User: The target is a putative sugar diacid recognition domain-containing protein from a marine sediment metagenome.

Target sequence: MKITHKLAQNIVNKTMNILGKNINIMDENGVIIASGDKSRLNQFHEGAAQVIKEGKKLEIYSKDINHLVGAKPGINLPIEHNNKIIGVVGITGEPNEVSPFGEVIKMTVEMMLQQEFLLKEIQLEKQARENFIHDLISGRIGNDSDLFLTRGQIVGNFHRLPPLFNKIRIEYRVSRQERERKGK

Starting minibinder: MTREETKALFLAFFAPLIEKMTPEQAQKSYEVLAIFMADMGTDLARDMIEVAKEYVDDFKKRMA

In silico complex, binder last:
Amino acid sequence: MKITHKLAQNIVNKTMNILGKNINIMDENGVIIASGDKSRLNQFHEGAAQVIKEGKKLEIYSKDINHLVGAKPGINLPIEHNNKIIGVVGITGEPNEVSPFGEVIKMTVEMMLQQEFLLKEIQLEKQARENFIHDLISGRIGNDSDLFLTRGQIVGNFHRLPPLFNKIRIEYRVSRQERERKGK
Amino acid sequence: MTREETKALFLAFFAPLIEKMTPEQAQKSYEVLAIFMADMGTDLARDMIEVAKEYVDDFKKRMA
Repeated sequence: MKITHKLAQNIVNKTMNILGKNINIMDENGVIIASGDKSRLNQFHEGAAQVIKEGKKLEIYSKDINHLVGAKPGINLPIEHNNKIIGVVGITGEPNEVSPFGEVIKMTVEMMLQQEFLLKEIQLEKQARENFIHDLISGRIGNDSDLFLTRGQIVGNFHRLPPLFNKIRIEYRVSRQERERKGK
Repeated sequence: MTREETKALFLAFFAPLIEKMTPEQAQKSYEVLAIFMADMGTDLARDMIEVAKEYVDDFKKRMA
């Protein structure tokens, strides 16, 4: 699954309007696919590449900027889906000023992406069900349709795709917090 | 998982993040969450907005 430019840019625009900080979203290759600064689009972000490689948050201070090509002071956090890093979200500003936002922004971005992926999965299931019904109707050219109509049970899997977006990720994070809290 | 259990799990994740913030940062974080959860349009999303708002409002009072 890939993060689209359209979704990423919508997230950036809405988040930046509230925070007053520039937000960047990078793909799994460290390429900026959404930004509050259009001139940065399609540029490589070395900080994002490091997050993808190491799997952990990166804080970039003003004193460190000369060591990373295409980076500005800020924080960069992995965007995760199904325990894989599918992109990076970056927040521009001194890390001390923006770090507290970082995890909430990451959580929000991940929730939005989970909903989009879930909606796409539901659409694919509907298409498969419609194709199955179409095949049954097409096969009816030589068959009686009465049994089909009276037995038109479609076992939908709607309960297996609840809109509890990020339910798995929320459960995962709470489980980790509970283990850390217990100290065992 | 029940709806109430899901809200509790959300808050258990959300609350520790807020506790590390200033009241202003907490308010802005809630506003970001709320705008995107409102776009989702589900009853669960509205519940999460409500519990997040209540938590942040209480946090701001404690830190005043």

All structures and binding changes here are computational predictions, not measurements.

What do L33V, A38S and L44F do in round 1?

Advisor: Together they are expected to reduce affinity, so the starting design remains the reference. In the binder, Leu33 on helix 2 only grazes target Met107 and Thr108, while Ala38 and Leu44 make no stable target contact. The variant cannot be placed reliably, leaving the cause unclear.

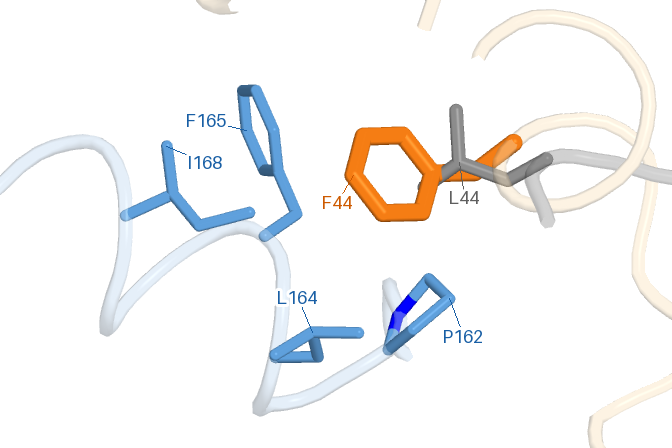
L44F near target Pro162, Leu164, Phe165 and Ile168, with the old side chain gray, the new one orange and target residues blue. Each close-up shows one of several predicted models, with close polar atoms joined by dashes; a bond that most other predictions lack is treated as absent in the text.

User: Round 2 tries F13K, V32I and I35A. What happens?

Advisor: Predicted binding is stronger, and this becomes the reference. On binder helix 1, Lys13 keeps phenylalanine's contact with target Met107. On helix 2, Ile32 holds target Ile18 and Leu19 but drops Thr15 and Ile105, and the small Ala35 only brushes Ile18. The binder shifts, bringing its Phe14 onto target Met107 and breaking its Gln25 hydrogen bond to the target's Glu97 backbone. The new seating may help, but no single mutation can be credited.

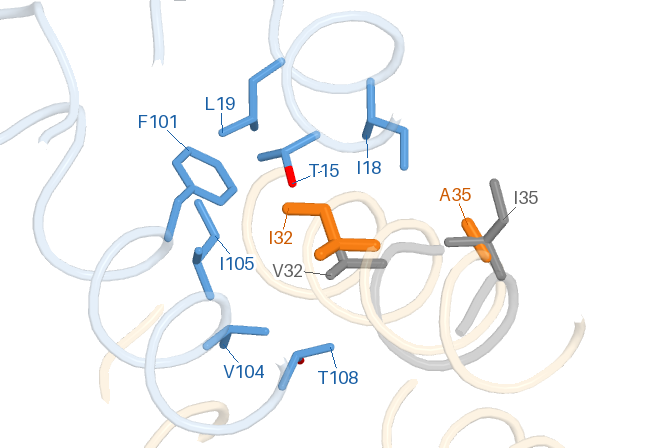
V32I and I35A near target Thr15, Ile18 and Leu19.

User: And F14V with F36Y in round 3?

Advisor: This is expected to be a weaker binder. In the reference, binder Phe14 rests on target Med107's side chain, and binder Phe36 sits among target Ile11, Lys14, Thr108 and Met112. The variant's placement is uncertain, but valine may fall short, or tyrosine's hydroxyl may suit that largely nonpolar pocket poorly.

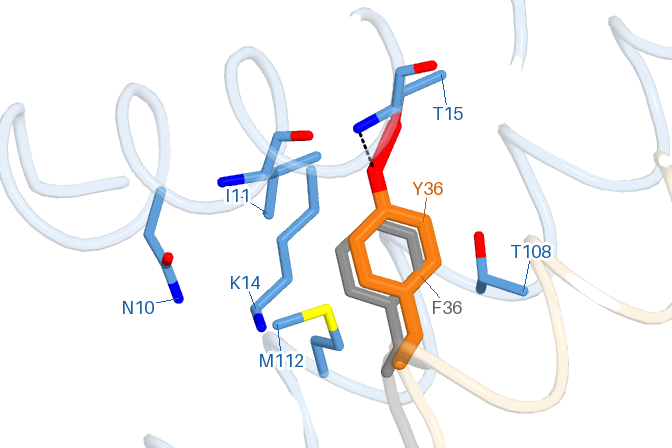
F36Y amid target Ile11, Lys14, Thr108 and Met112.

User: What about I32E, M40N and L44I in round 4?

Advisor: Predicted binding is far weaker, and no dependable pose emerges. Binder Ile32 normally covers target Ile18 and Leu19, where burying a carboxylate would probably be costly. Shortening binder Met40, which lies against target Gln115, could also contribute.

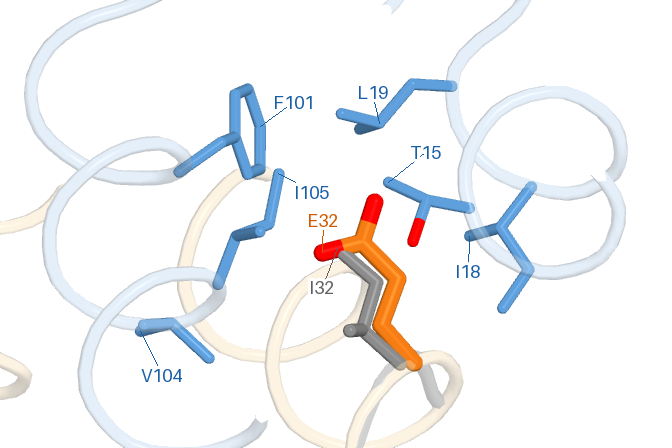
I32E near target Ile18 and Leu19, with the variant overlaid on the reference pose.

User: Round 5 pairs M21Q with L44F. How does that fare?

Advisor: It is expected to enhance affinity greatly and becomes the reference. Gln21, in a binder loop, keeps methionine's contact with target Pro100. On binder helix 3, Phe44 reaches target Met111 and Gln115, where leucine had no lasting contact. Binder Ala35, Phe36 and Met37 also gain packing against target Lys14, Ile105 and Thr108, respectively. The ring's reach plausibly helps, but L44F is not isolated here, and it does not rescue the round 1 combination.

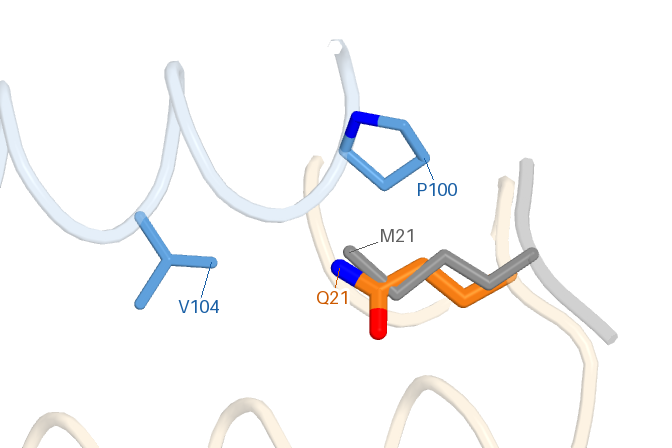
M21Q beside target Pro100 and Val104.

User: What follows from Q25F and F44T in round 6?

Advisor: The variant is expected to be a much weaker binder. Binder Phe25 spreads over target Pro100, Phe101 and Val104, where glutamine meets only Phe101. However, binder Thr44 loses target Met111, suggesting that a large nonpolar side chain there matters more than the added packing.

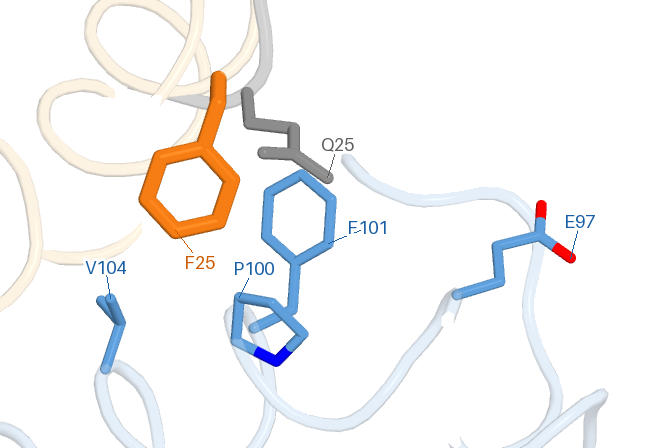
Q25F near target Pro100, Phe101 and Val104.

User: And S29A alone in round 7?

Advisor: Predicted binding is much weaker. Either side chain on binder helix 2 touches target Val104, so the local contact does not explain it. Elsewhere, binder Phe10 and Met37 leave target Met111 and Thr108 as binder Phe14 moves onto both. Serine's hydroxyl may help maintain the seating.

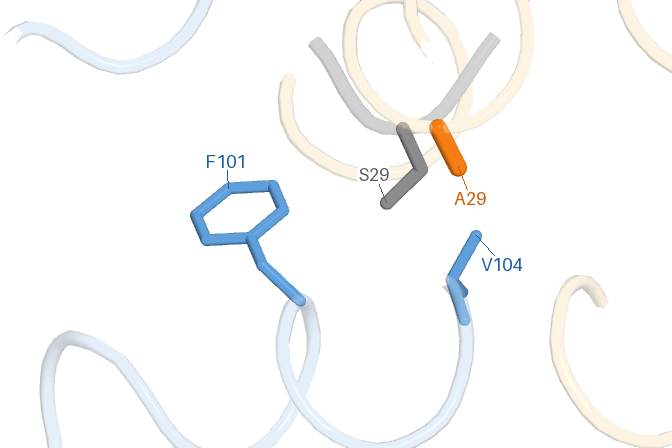
S29A beside target Phe101 and Val104.

User: Round 8 brings K13H and Q25N. What is the result?

Advisor: They are expected to reduce affinity sharply. Binder Lys13 and Gln25 lie against target Met107 and Phe101, respectively. Shorter replacements might not reach, though the variant has no trustworthy pose to confirm that.

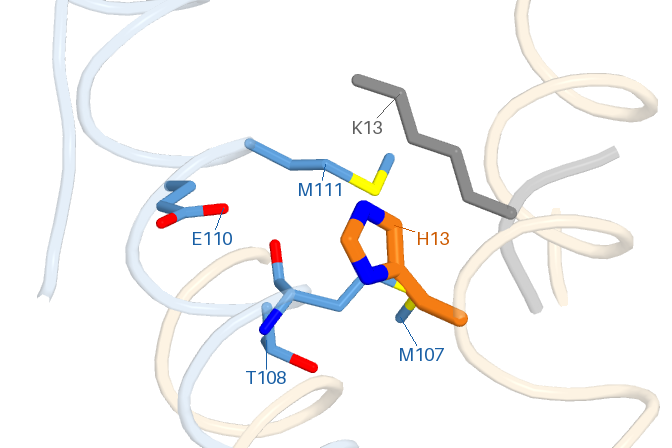
K13H near target Met107 and Glu110, with the variant overlaid on the reference pose.

User: How does L17N do in round 9?

Advisor: Predicted binding is far weaker. Leu17 on binder helix 1 covers target Glu103, Val104 and Met107. Asparagine keeps only Glu103 and adds a hydrogen bond to the target's Pro100 backbone, which apparently cannot repay the lost hydrophobic packing.

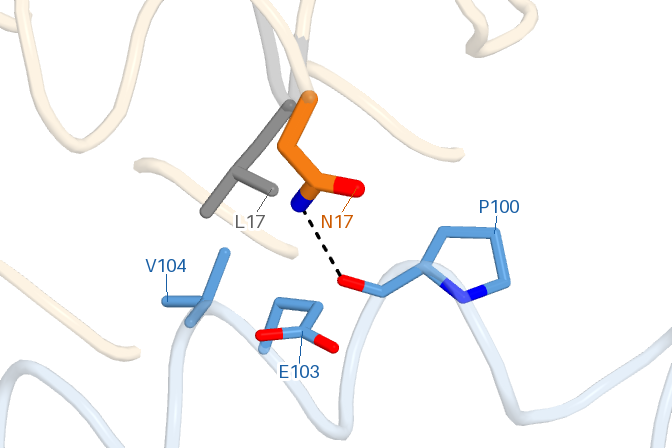
L17N near target Pro100, Glu103 and Val104, with the old binder overlaid on the new pose.

User: What about F14V, Q21K and S29D in round 10?

Advisor: This is expected to be a far weaker binder, and its position on the target is unresolved. The original residues touch target Met107, Pro100 and Val104, respectively. A charge beside Val104 may be unfavorable, and F14V also appears in round 3's loss, but neither effect is isolated.

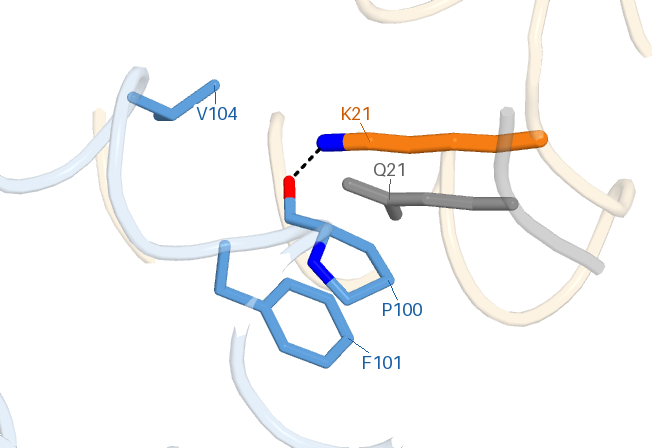
Q21K near target Pro100, Phe101 and Val104.

User: And I32S, M37R and D39T in round 11?

Advisor: They are expected to reduce affinity greatly. On the reference's helix 2, Ile32 covers target Ile18, Leu19 and Phe101, while binder Met37 meets target Thr108 and Met111. Binder Asp39 hydrogen-bonds to target Asn10 and forms a salt bridge with Lys14. The variant cannot be placed with confidence, but it probably sacrifices both nonpolar packing and charge pairing.

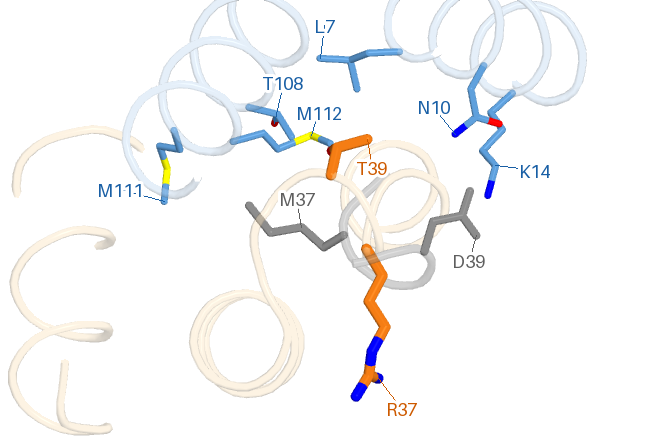
D39T and M37R near target Asn10, Lys14, Thr108 and Met111, with the variant overlaid on the reference pose.

User: Round 12 tries L33K. What happens?

Advisor: Predicted binding is much weaker. Binder Leu33 only skims target Met107 and Thr108, and lysine skims just Thr108. Yet nearby binder Met37 loses target Thr108 and Met111, suggesting that a charge here disturbs the surrounding packing.

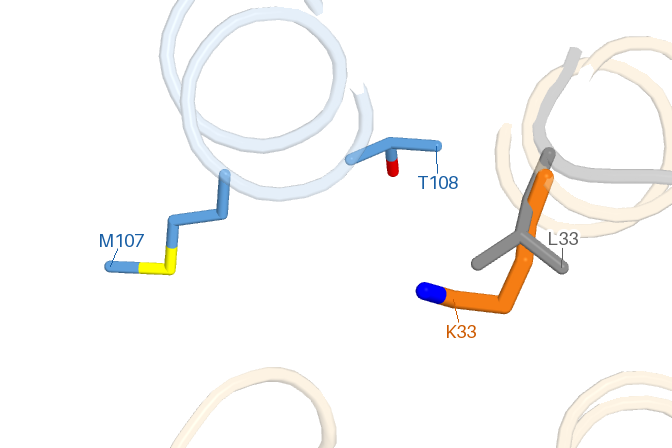
L33K beside target Met107 and Thr108.

User: What does F36L do in round 13?

Advisor: It is expected to enhance affinity and joins the reference. Leu36 on binder helix 2 keeps target Ile11, Thr15, Thr108 and Met112 while giving up Lys14, Ile105 and Val109. Lost contacts do not explain a gain, but a smaller, still nonpolar side chain may fit the pocket with less strain.

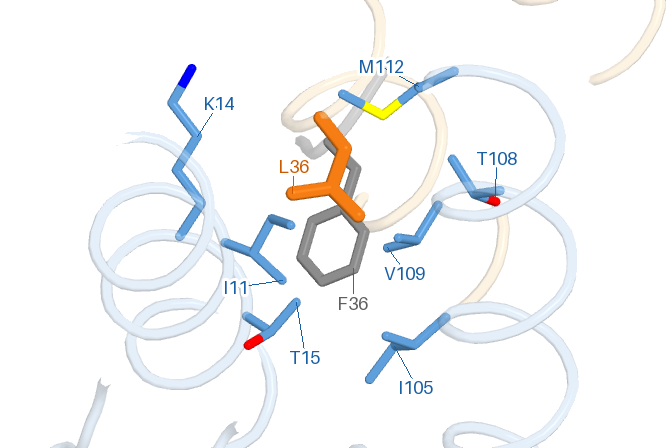
F36L amid target Ile11, Thr15, Thr108 and Met112.

User: How about R3W with A35E in round 14?

Advisor: Predicted binding is essentially unchanged, so the reference stays. On binder helix 1, Arg3 sits near the like-charged target Lys184, whereas tryptophan contacts target Tyr172, Ser175 and Arg179. Binder Glu35 keeps target Lys14 and adds Ile18, and binder Asp47 gains salt bridges with target Arg176 and Arg179. These additions may be worth little, or carry offsetting costs.

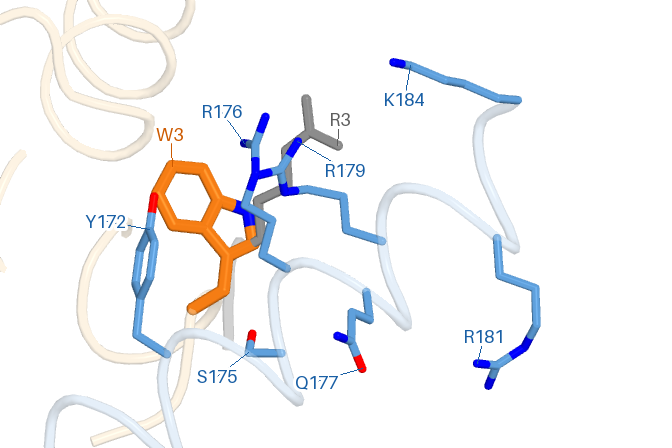
R3W near target Tyr172, Ser175, Arg179 and Lys184.

User: And D43Y in round 15?

Advisor: Expected affinity is about the same, and the mutation is not kept. Binder helix 3 trades a salt bridge with target Arg181 for packing against Lys184, seemingly an even exchange.

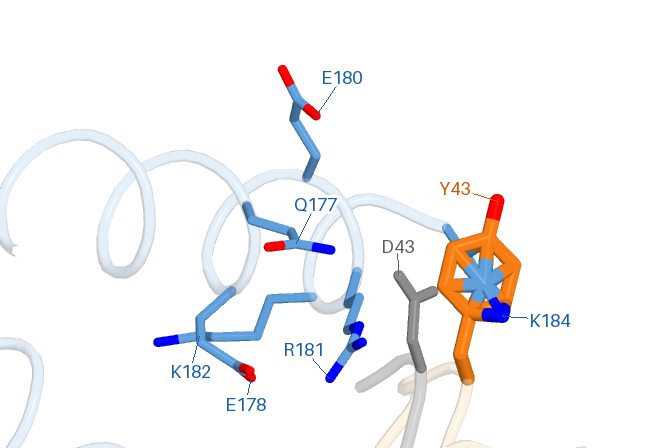
D43Y near target Arg181 and Lys184.

User: Which design is best overall?

Advisor: The round 13 design, carrying F13K, M21Q, V32I, I35A, F36L and L44F, is expected to be a far stronger binder than the start, with a confidently modelled interface.

Its sequence: MTREETKALFLAKFAPLIEKQTPEQAQKSYEILAALMADMGTDFARDMIEVAKEYVDDFKKRMA

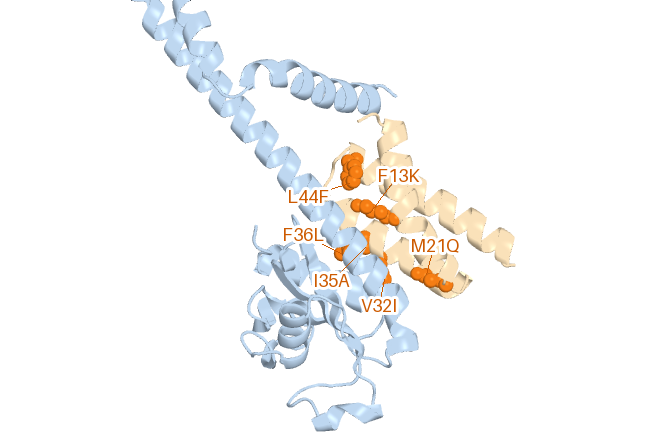
The final complex, with the target pale blue, the binder pale orange and side chains that differ from the start as orange spheres.

User: What does this target want from a binder?

Advisor: The predictions favor nonpolar coverage of the target's helices. Single mutations support binder Leu17 against target Val104 and Met107, leucine over phenylalanine at binder position 36, and keeping binder Ser29 and Leu33. Combined mutations suggest binder Ile32 against target Ile18 and Leu19, binder Phe14 and Phe44 against target Met107 and Met111, and binder Asp39 paired with target Lys14.

They argue against polar or charged replacements at binder positions 17, 32 and 33, and against trimming position 29 to alanine. Extra contacts toward the target's C-terminal end bring no clear predicted benefit.